# Substitutions in a minibinder against Bacteroides NinG

The binder covers a largely helical surface of the Bacteroides recombination protein NinG, together with neighboring loops. This surface mixes exposed leucine, methionine and valine side chains with hydroxyl-bearing and charged residues.

Target sequence: MIRKLKSKKNDLKTKLDTVFSRYIRLRDVRPDGTFTCISCNKVLPYNQSDCGHYINRKHMSTRFSEKNCNAQCRSCNRYDEGNIQGYRRGLIAKYGESTVVLLESMKNQVNKISDYEYEAMIDHYRKEVKRLKKEKGIK

Starting binder, 85 residues: MSEEKKEVAEEFFKLFLSKLKKSGGNLSIWQMQLFFDALADYLDKEGGFSAEEAKEVAELFLAFLQEYIEKAEEEEEEEEEEEEE

All structures and outcomes are computed, and none has been tested experimentally. Every substitution is in the binder, and each variant is built from and compared with the incumbent, the best design so far.

## 1. p.Ser28Gln/p.Phe36Met/p.Asp41Ser

Introducing p.Ser28Gln/p.Phe36Met/p.Asp41Ser sharply lowers predicted affinity. In the starting binder, loop residue Ser28 hydrogen-bonds to target Glu117. On helix 2, Phe36 rests against target Leu102 and Met106, and Asp41 forms a salt bridge with target Lys67. The variant cannot be placed reliably, and the three effects are not separated here.

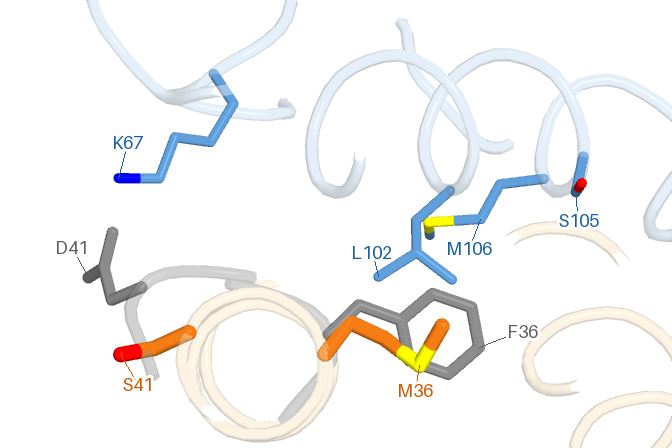
Close-up of p.Phe36Met/p.Asp41Ser, with old side chains in gray, new ones in orange, and target Lys67, Leu102, Ser105 and Met106 in blue. These views use one predicted model apiece and draw its polar contacts as dashes; some don't hold up in repeat predictions, and the text doesn't count them.

## 2. p.Ala54Leu

Relative to the incumbent, p.Ala54Leu is predicted to strongly disfavor complex formation. The backbone of Ala54, on helix 3, hydrogen-bonds to target Ser98, whereas leucine yields no dependable complex. So close an approach may leave little room for a larger side chain.

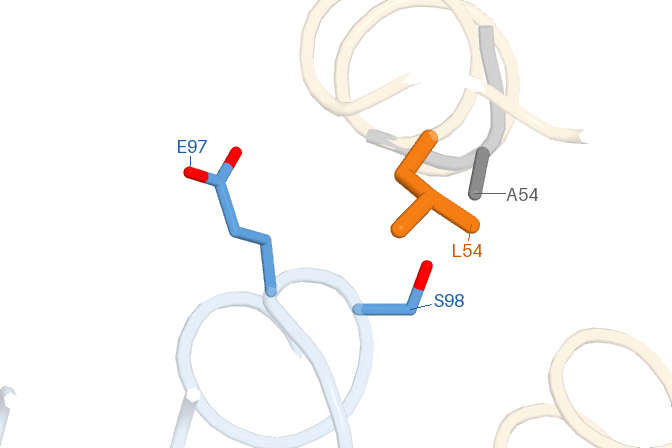
The p.Ala54Leu variant laid onto the earlier pose, beside target Glu97 and Ser98.

## 3. p.Phe36Met

Against the incumbent, p.Phe36Met alone is predicted to make a much poorer binder. Without the ring that meets target Leu102 and Met106, the binding mode becomes uncertain. Methionine is also hydrophobic, but its flexible chain may anchor this design less firmly.

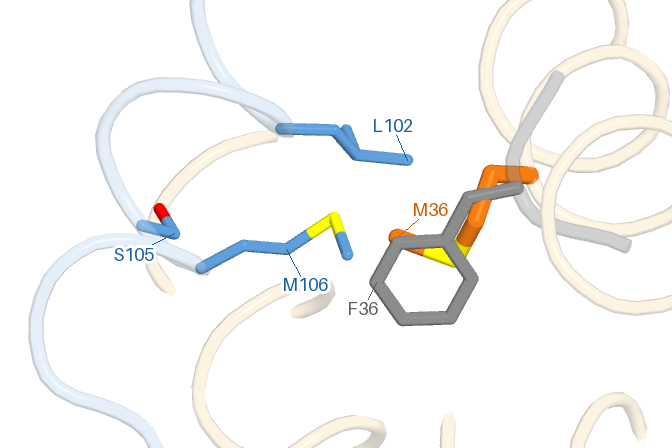
Close-up of p.Phe36Met with target Leu102, Ser105 and Met106.

## 4. p.Met32Tyr

Introducing p.Met32Tyr greatly lowers modelled affinity. Met32, on helix 2, only grazes target Met106, yet the tyrosine variant has no well-defined placement. That marginal contact explains little, although a rigid ring may fit poorly where methionine can bend.

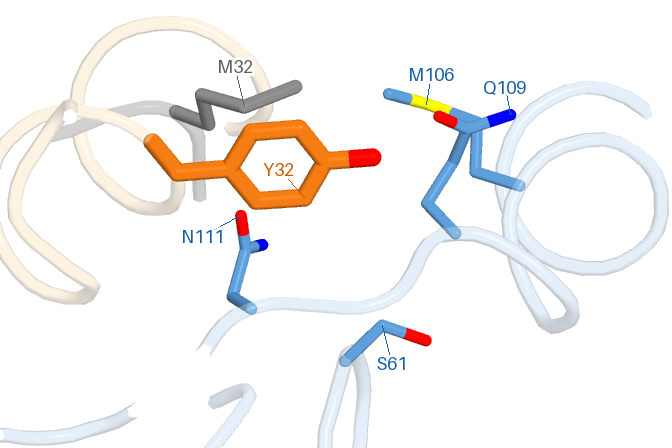
Close-up of p.Met32Tyr with target Ser61, Met106, Gln109 and Asn111.

## 5. p.Ile69Phe

Relative to the incumbent, p.Ile69Phe is predicted to favor complex formation. Neither residue at this helix 3 position contacts the target consistently, and binder Ala40 loses its contact with target Ser98, so the contacts do not explain the gain. This variant becomes the incumbent.

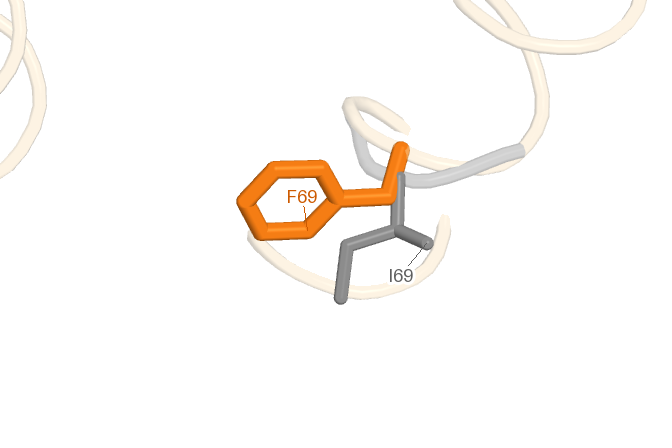
Close-up of p.Ile69Phe, with no target residue near enough to draw.

## 6. p.Phe36Met

Against the new incumbent, p.Phe36Met is predicted to make a far poorer binder. Phe36 still lies against target Leu102 and Met106, and replacing it again leaves no credible complex. Binder Phe69 evidently does not compensate.

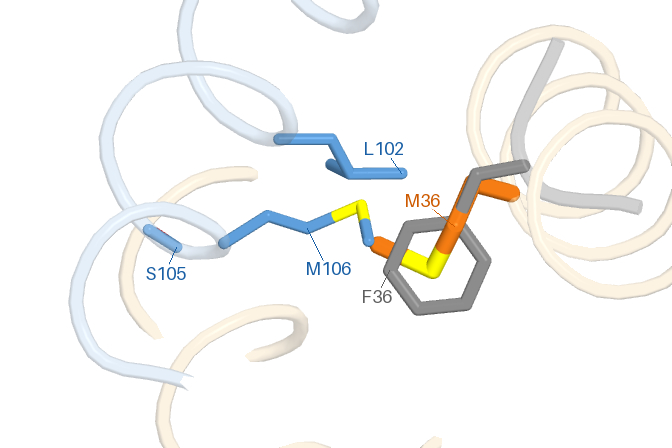
The p.Phe36Met substitution beside target Leu102, Ser105 and Met106.

## 7. p.Leu27Ile/p.Ser28Pro/p.Leu62Ala

Introducing p.Leu27Ile/p.Ser28Pro/p.Leu62Ala raises predicted affinity. In the binder loop, Ile27 gains a backbone hydrogen bond to target Asn111 where leucine had no lasting contact, while Pro28 gives up serine's hydrogen bond to target Glu117. On helix 3, Leu62 lay against target Leu102 and Ser105, whereas alanine only brushes target Val101 and Ser105.

Elsewhere, binder Asn26 gains a hydrogen bond to the backbone of target Lys112, and binder Ile29 extends its packing to target Glu117 and Met121. Binder Trp30 and Gln33 each lose a hydrogen bond. Proline may stiffen the loop in a useful shape, but no substitution can be credited individually. All three are carried forward.

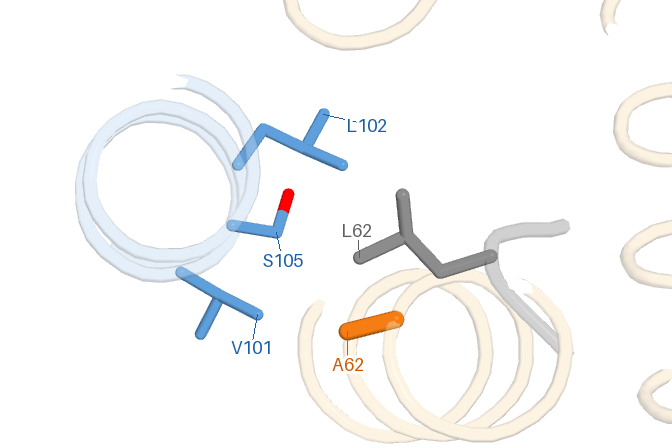
Close-up of p.Leu62Ala with target Val101, Leu102 and Ser105.

## 8. p.Asp44Glu

Relative to the incumbent, p.Asp44Glu is expected to strongly disfavor complex formation. Asp44, on helix 2, hydrogen-bonds to target Ser98. Glutamate keeps that bond and also reaches the Ser98 backbone and target Gly96. However, binder Asn26, Ile29 and Met32 lose contacts with target Lys112, Glu117 and Asn111, respectively. The extra methylene may shift the binder, so that local gains cost distant contacts.

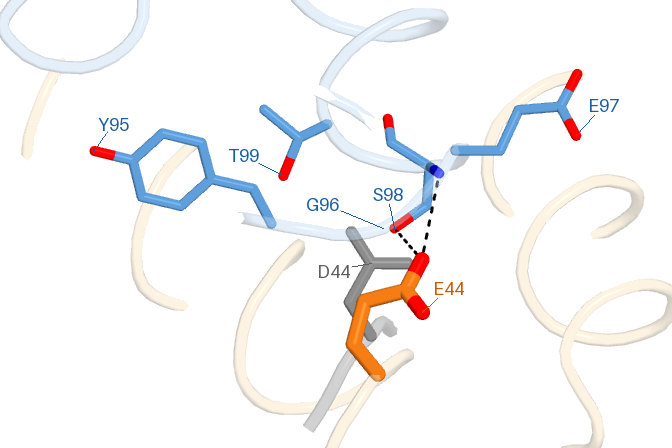
Close-up of p.Asp44Glu with target Tyr95 through Thr99.

## 9. p.Asp37Asn/p.Ala54Ile/p.Leu65Met

Against the incumbent, p.Asp37Asn/p.Ala54Ile/p.Leu65Met is predicted to make a much poorer binder. Binder Asp37 originally meets target Lys67, Ala54 skims target Ser98, and Leu65 skims target Ser105 and Gln109. The variant has no reliable binding mode. Lost charge complementarity and crowding at position 54 are both plausible causes.

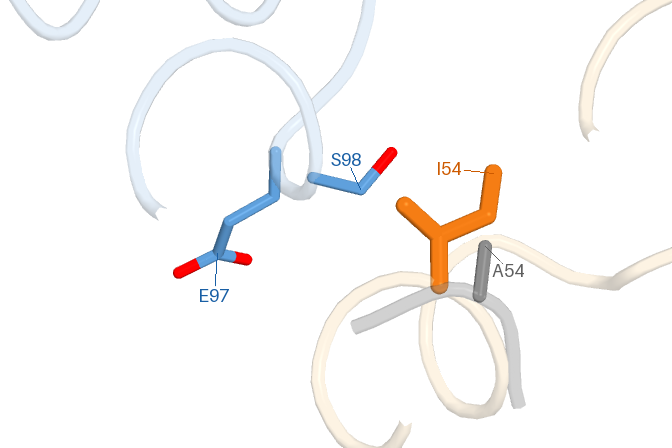
The p.Ala54Ile substitution laid onto the earlier pose, beside target Glu97 and Ser98.

## 10. p.Ala62Tyr

Introducing p.Ala62Tyr sharply lowers computed affinity. Alanine sits lightly against target Val101 and Ser105, whereas tyrosine leaves the complex unresolved. Leucine fitted here earlier, so the difficulty may be the size and rigidity of the phenol ring.

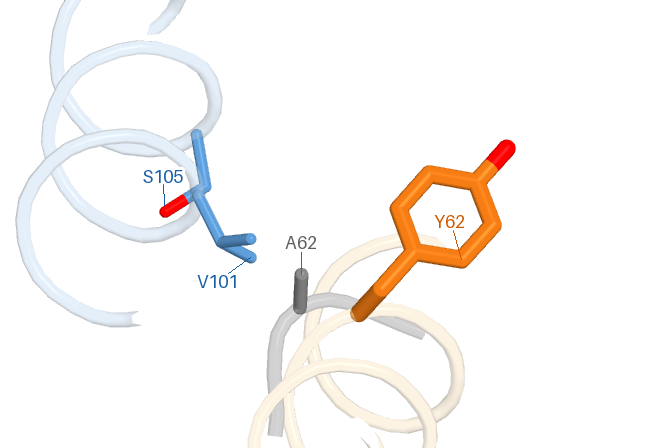
The p.Ala62Tyr variant laid onto the earlier pose, beside target Val101 and Ser105.

## 11. p.Lys55Arg

Relative to the incumbent, p.Lys55Arg is predicted to favor complex formation. Lys55, on helix 3, lies against target Glu97 and forms a salt bridge with it. Arginine keeps the positive charge and the packing but not the bridge, and binder Gln33 loses contact with target Met106. These changes do not account for the improvement. Arg55 joins the incumbent.

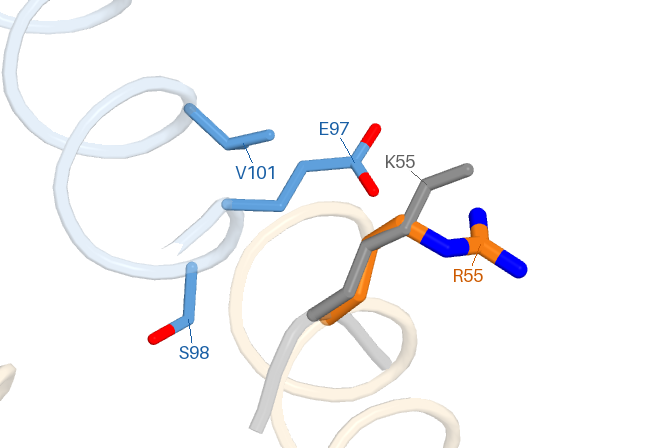
Close-up of p.Lys55Arg with target Glu97, Ser98 and Val101.

## 12. p.Pro28Asn/p.Asp44Glu/p.Ala62Tyr

Against the incumbent, p.Pro28Asn/p.Asp44Glu/p.Ala62Tyr is predicted to make a far poorer binder. Before substitution, binder Asp44 hydrogen-bonds to target Ser98 and Thr99, while Pro28 and Ala62 make only glancing contacts. Afterward, no convincing complex forms. The substitutions at 44 and 62 are each damaging alone, so the effect of Asn28 remains unknown.

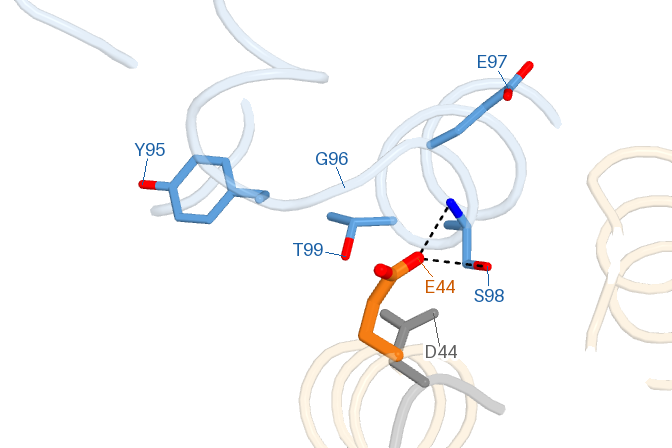
The p.Asp44Glu substitution beside target Tyr95 through Thr99.

## 13. p.Ala51Val

Introducing p.Ala51Val lowers predicted affinity. Neither residue at this helix 3 position engages the target steadily, but binder Ile29 loses its packing against target Glu117. The effect is probably indirect, perhaps reflecting the lower helix propensity of valine.

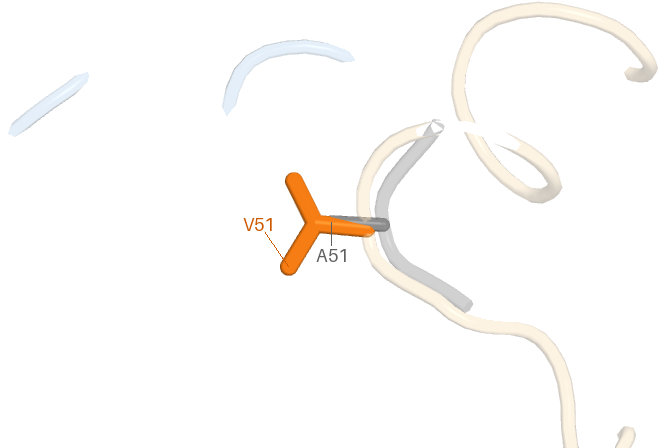
Close-up of p.Ala51Val, with no target residue near enough to draw.

## 14. p.Ile29His/p.Met32Tyr/p.Ala54Leu

Relative to the incumbent, p.Ile29His/p.Met32Tyr/p.Ala54Leu is expected to strongly disfavor complex formation. Binder Ile29, on helix 2, nestles among target Ser61, Asn111, Ile113, Glu117 and Met121. Binder Met32 meets target Ser61 and Gln109, and Ala54 grazes target Ser98. The variant cannot be positioned with confidence. Polar histidine may suit the isoleucine site poorly, but either accompanying substitution could explain the loss.

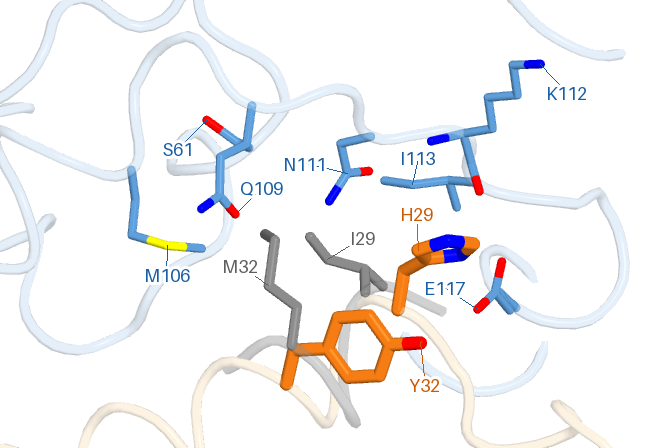
Close-up of p.Ile29His/p.Met32Tyr with target residues including Ser61, Gln109, Asn111, Ile113 and Glu117.

## 15. p.Asn26Lys/p.Phe36Met/p.Arg55Lys

Against the incumbent, p.Asn26Lys/p.Phe36Met/p.Arg55Lys is predicted to make a poorer binder. Lys26 loses asparagine's contacts with target Lys112, Met36 preserves the packing against target Leu102 and Met106, and Lys55 restores the salt bridge to target Glu97. Binder Ile27 and Ile29 lose the contacts gained in variant 7, while Trp30 and Gln33 recover their hydrogen bonds.

Methionine at position 36 therefore permits a defined complex in this background. Its contribution cannot be separated from those of the loop change and the reversal of a favorable substitution at position 55.

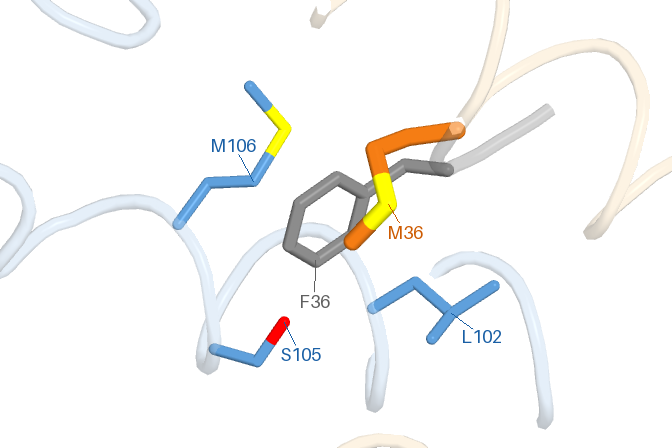
View of p.Phe36Met with target Leu102, Ser105 and Met106.

## 16. p.Ile29Val/p.Leu43Met/p.Asp44Asn

Introducing p.Ile29Val/p.Leu43Met/p.Asp44Asn greatly lowers modelled affinity. Valine shortens a side chain that reaches target Ile113 and Met121, methionine replaces a leucine that scarcely meets target Leu102, and asparagine removes the charge beside target Ser98 and Thr99. No trustworthy placement remains. Reduced packing or weaker hydrogen bonding could be responsible, but neither is isolated.

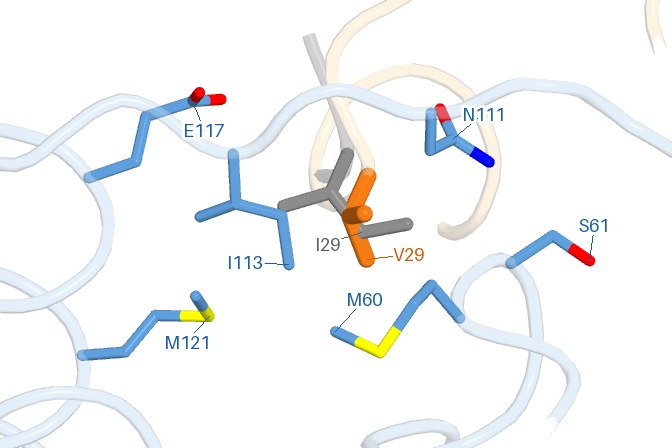
Close-up of p.Ile29Val with target Met60, Ser61, Asn111, Ile113, Glu117 and Met121.

## Final design and target preferences

The best design is variant 11, which carries p.Leu27Ile/p.Ser28Pro/p.Lys55Arg/p.Leu62Ala/p.Ile69Phe. It is predicted to bind far better than the starting design, through a confidently modelled interface.

Final sequence: MSEEKKEVAEEFFKLFLSKLKKSGGNIPIWQMQLFFDALADYLDKEGGFSAEEAREVAELFAAFLQEYFEKAEEEEEEEEEEEEE

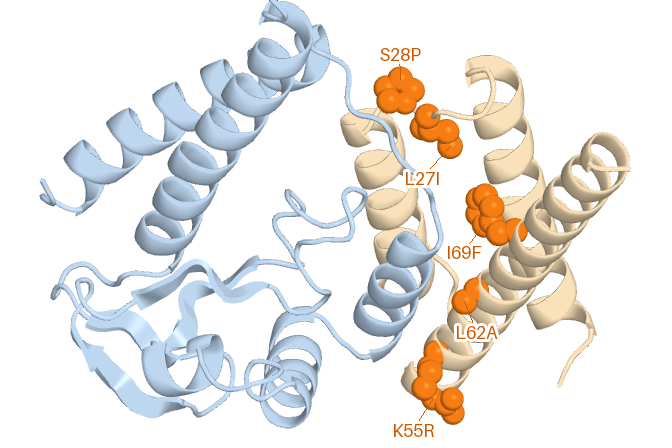
The final complex, with the target in pale blue, the binder in pale orange, and side chains that differ from the start as orange spheres.

The predictions favor a hydrophobic center over target Leu102 and Met106, supplied by an aromatic Phe36 and supported by binder Leu39, Ala58 and Phe61. On one side, the short carboxylate of binder Asp44 hydrogen-bonds to target Ser98 and Thr99, and arginine is preferred to lysine at binder position 55, beside target Glu97.

On the other side, binder Ile29 fills the site around target Ile113 and Met121, and binder Trp30 covers target Ala120, Met121 and His124. Binder Asn26 and Ile27 hydrogen-bond to the target loop at Lys112 and Asn111, although binder Ile27, Pro28 and Ala62 are supported only as a set. Phenylalanine is favored at binder position 69 and reaches target Gln109 in the final model.

The predictions argue against enlarging binder Ala51 or Ala54, placing tyrosine at positions 32 or 62, lengthening Asp44, or exchanging Phe36 for methionine. They favor side chains that fit locally while preserving contacts at both ends of the interface.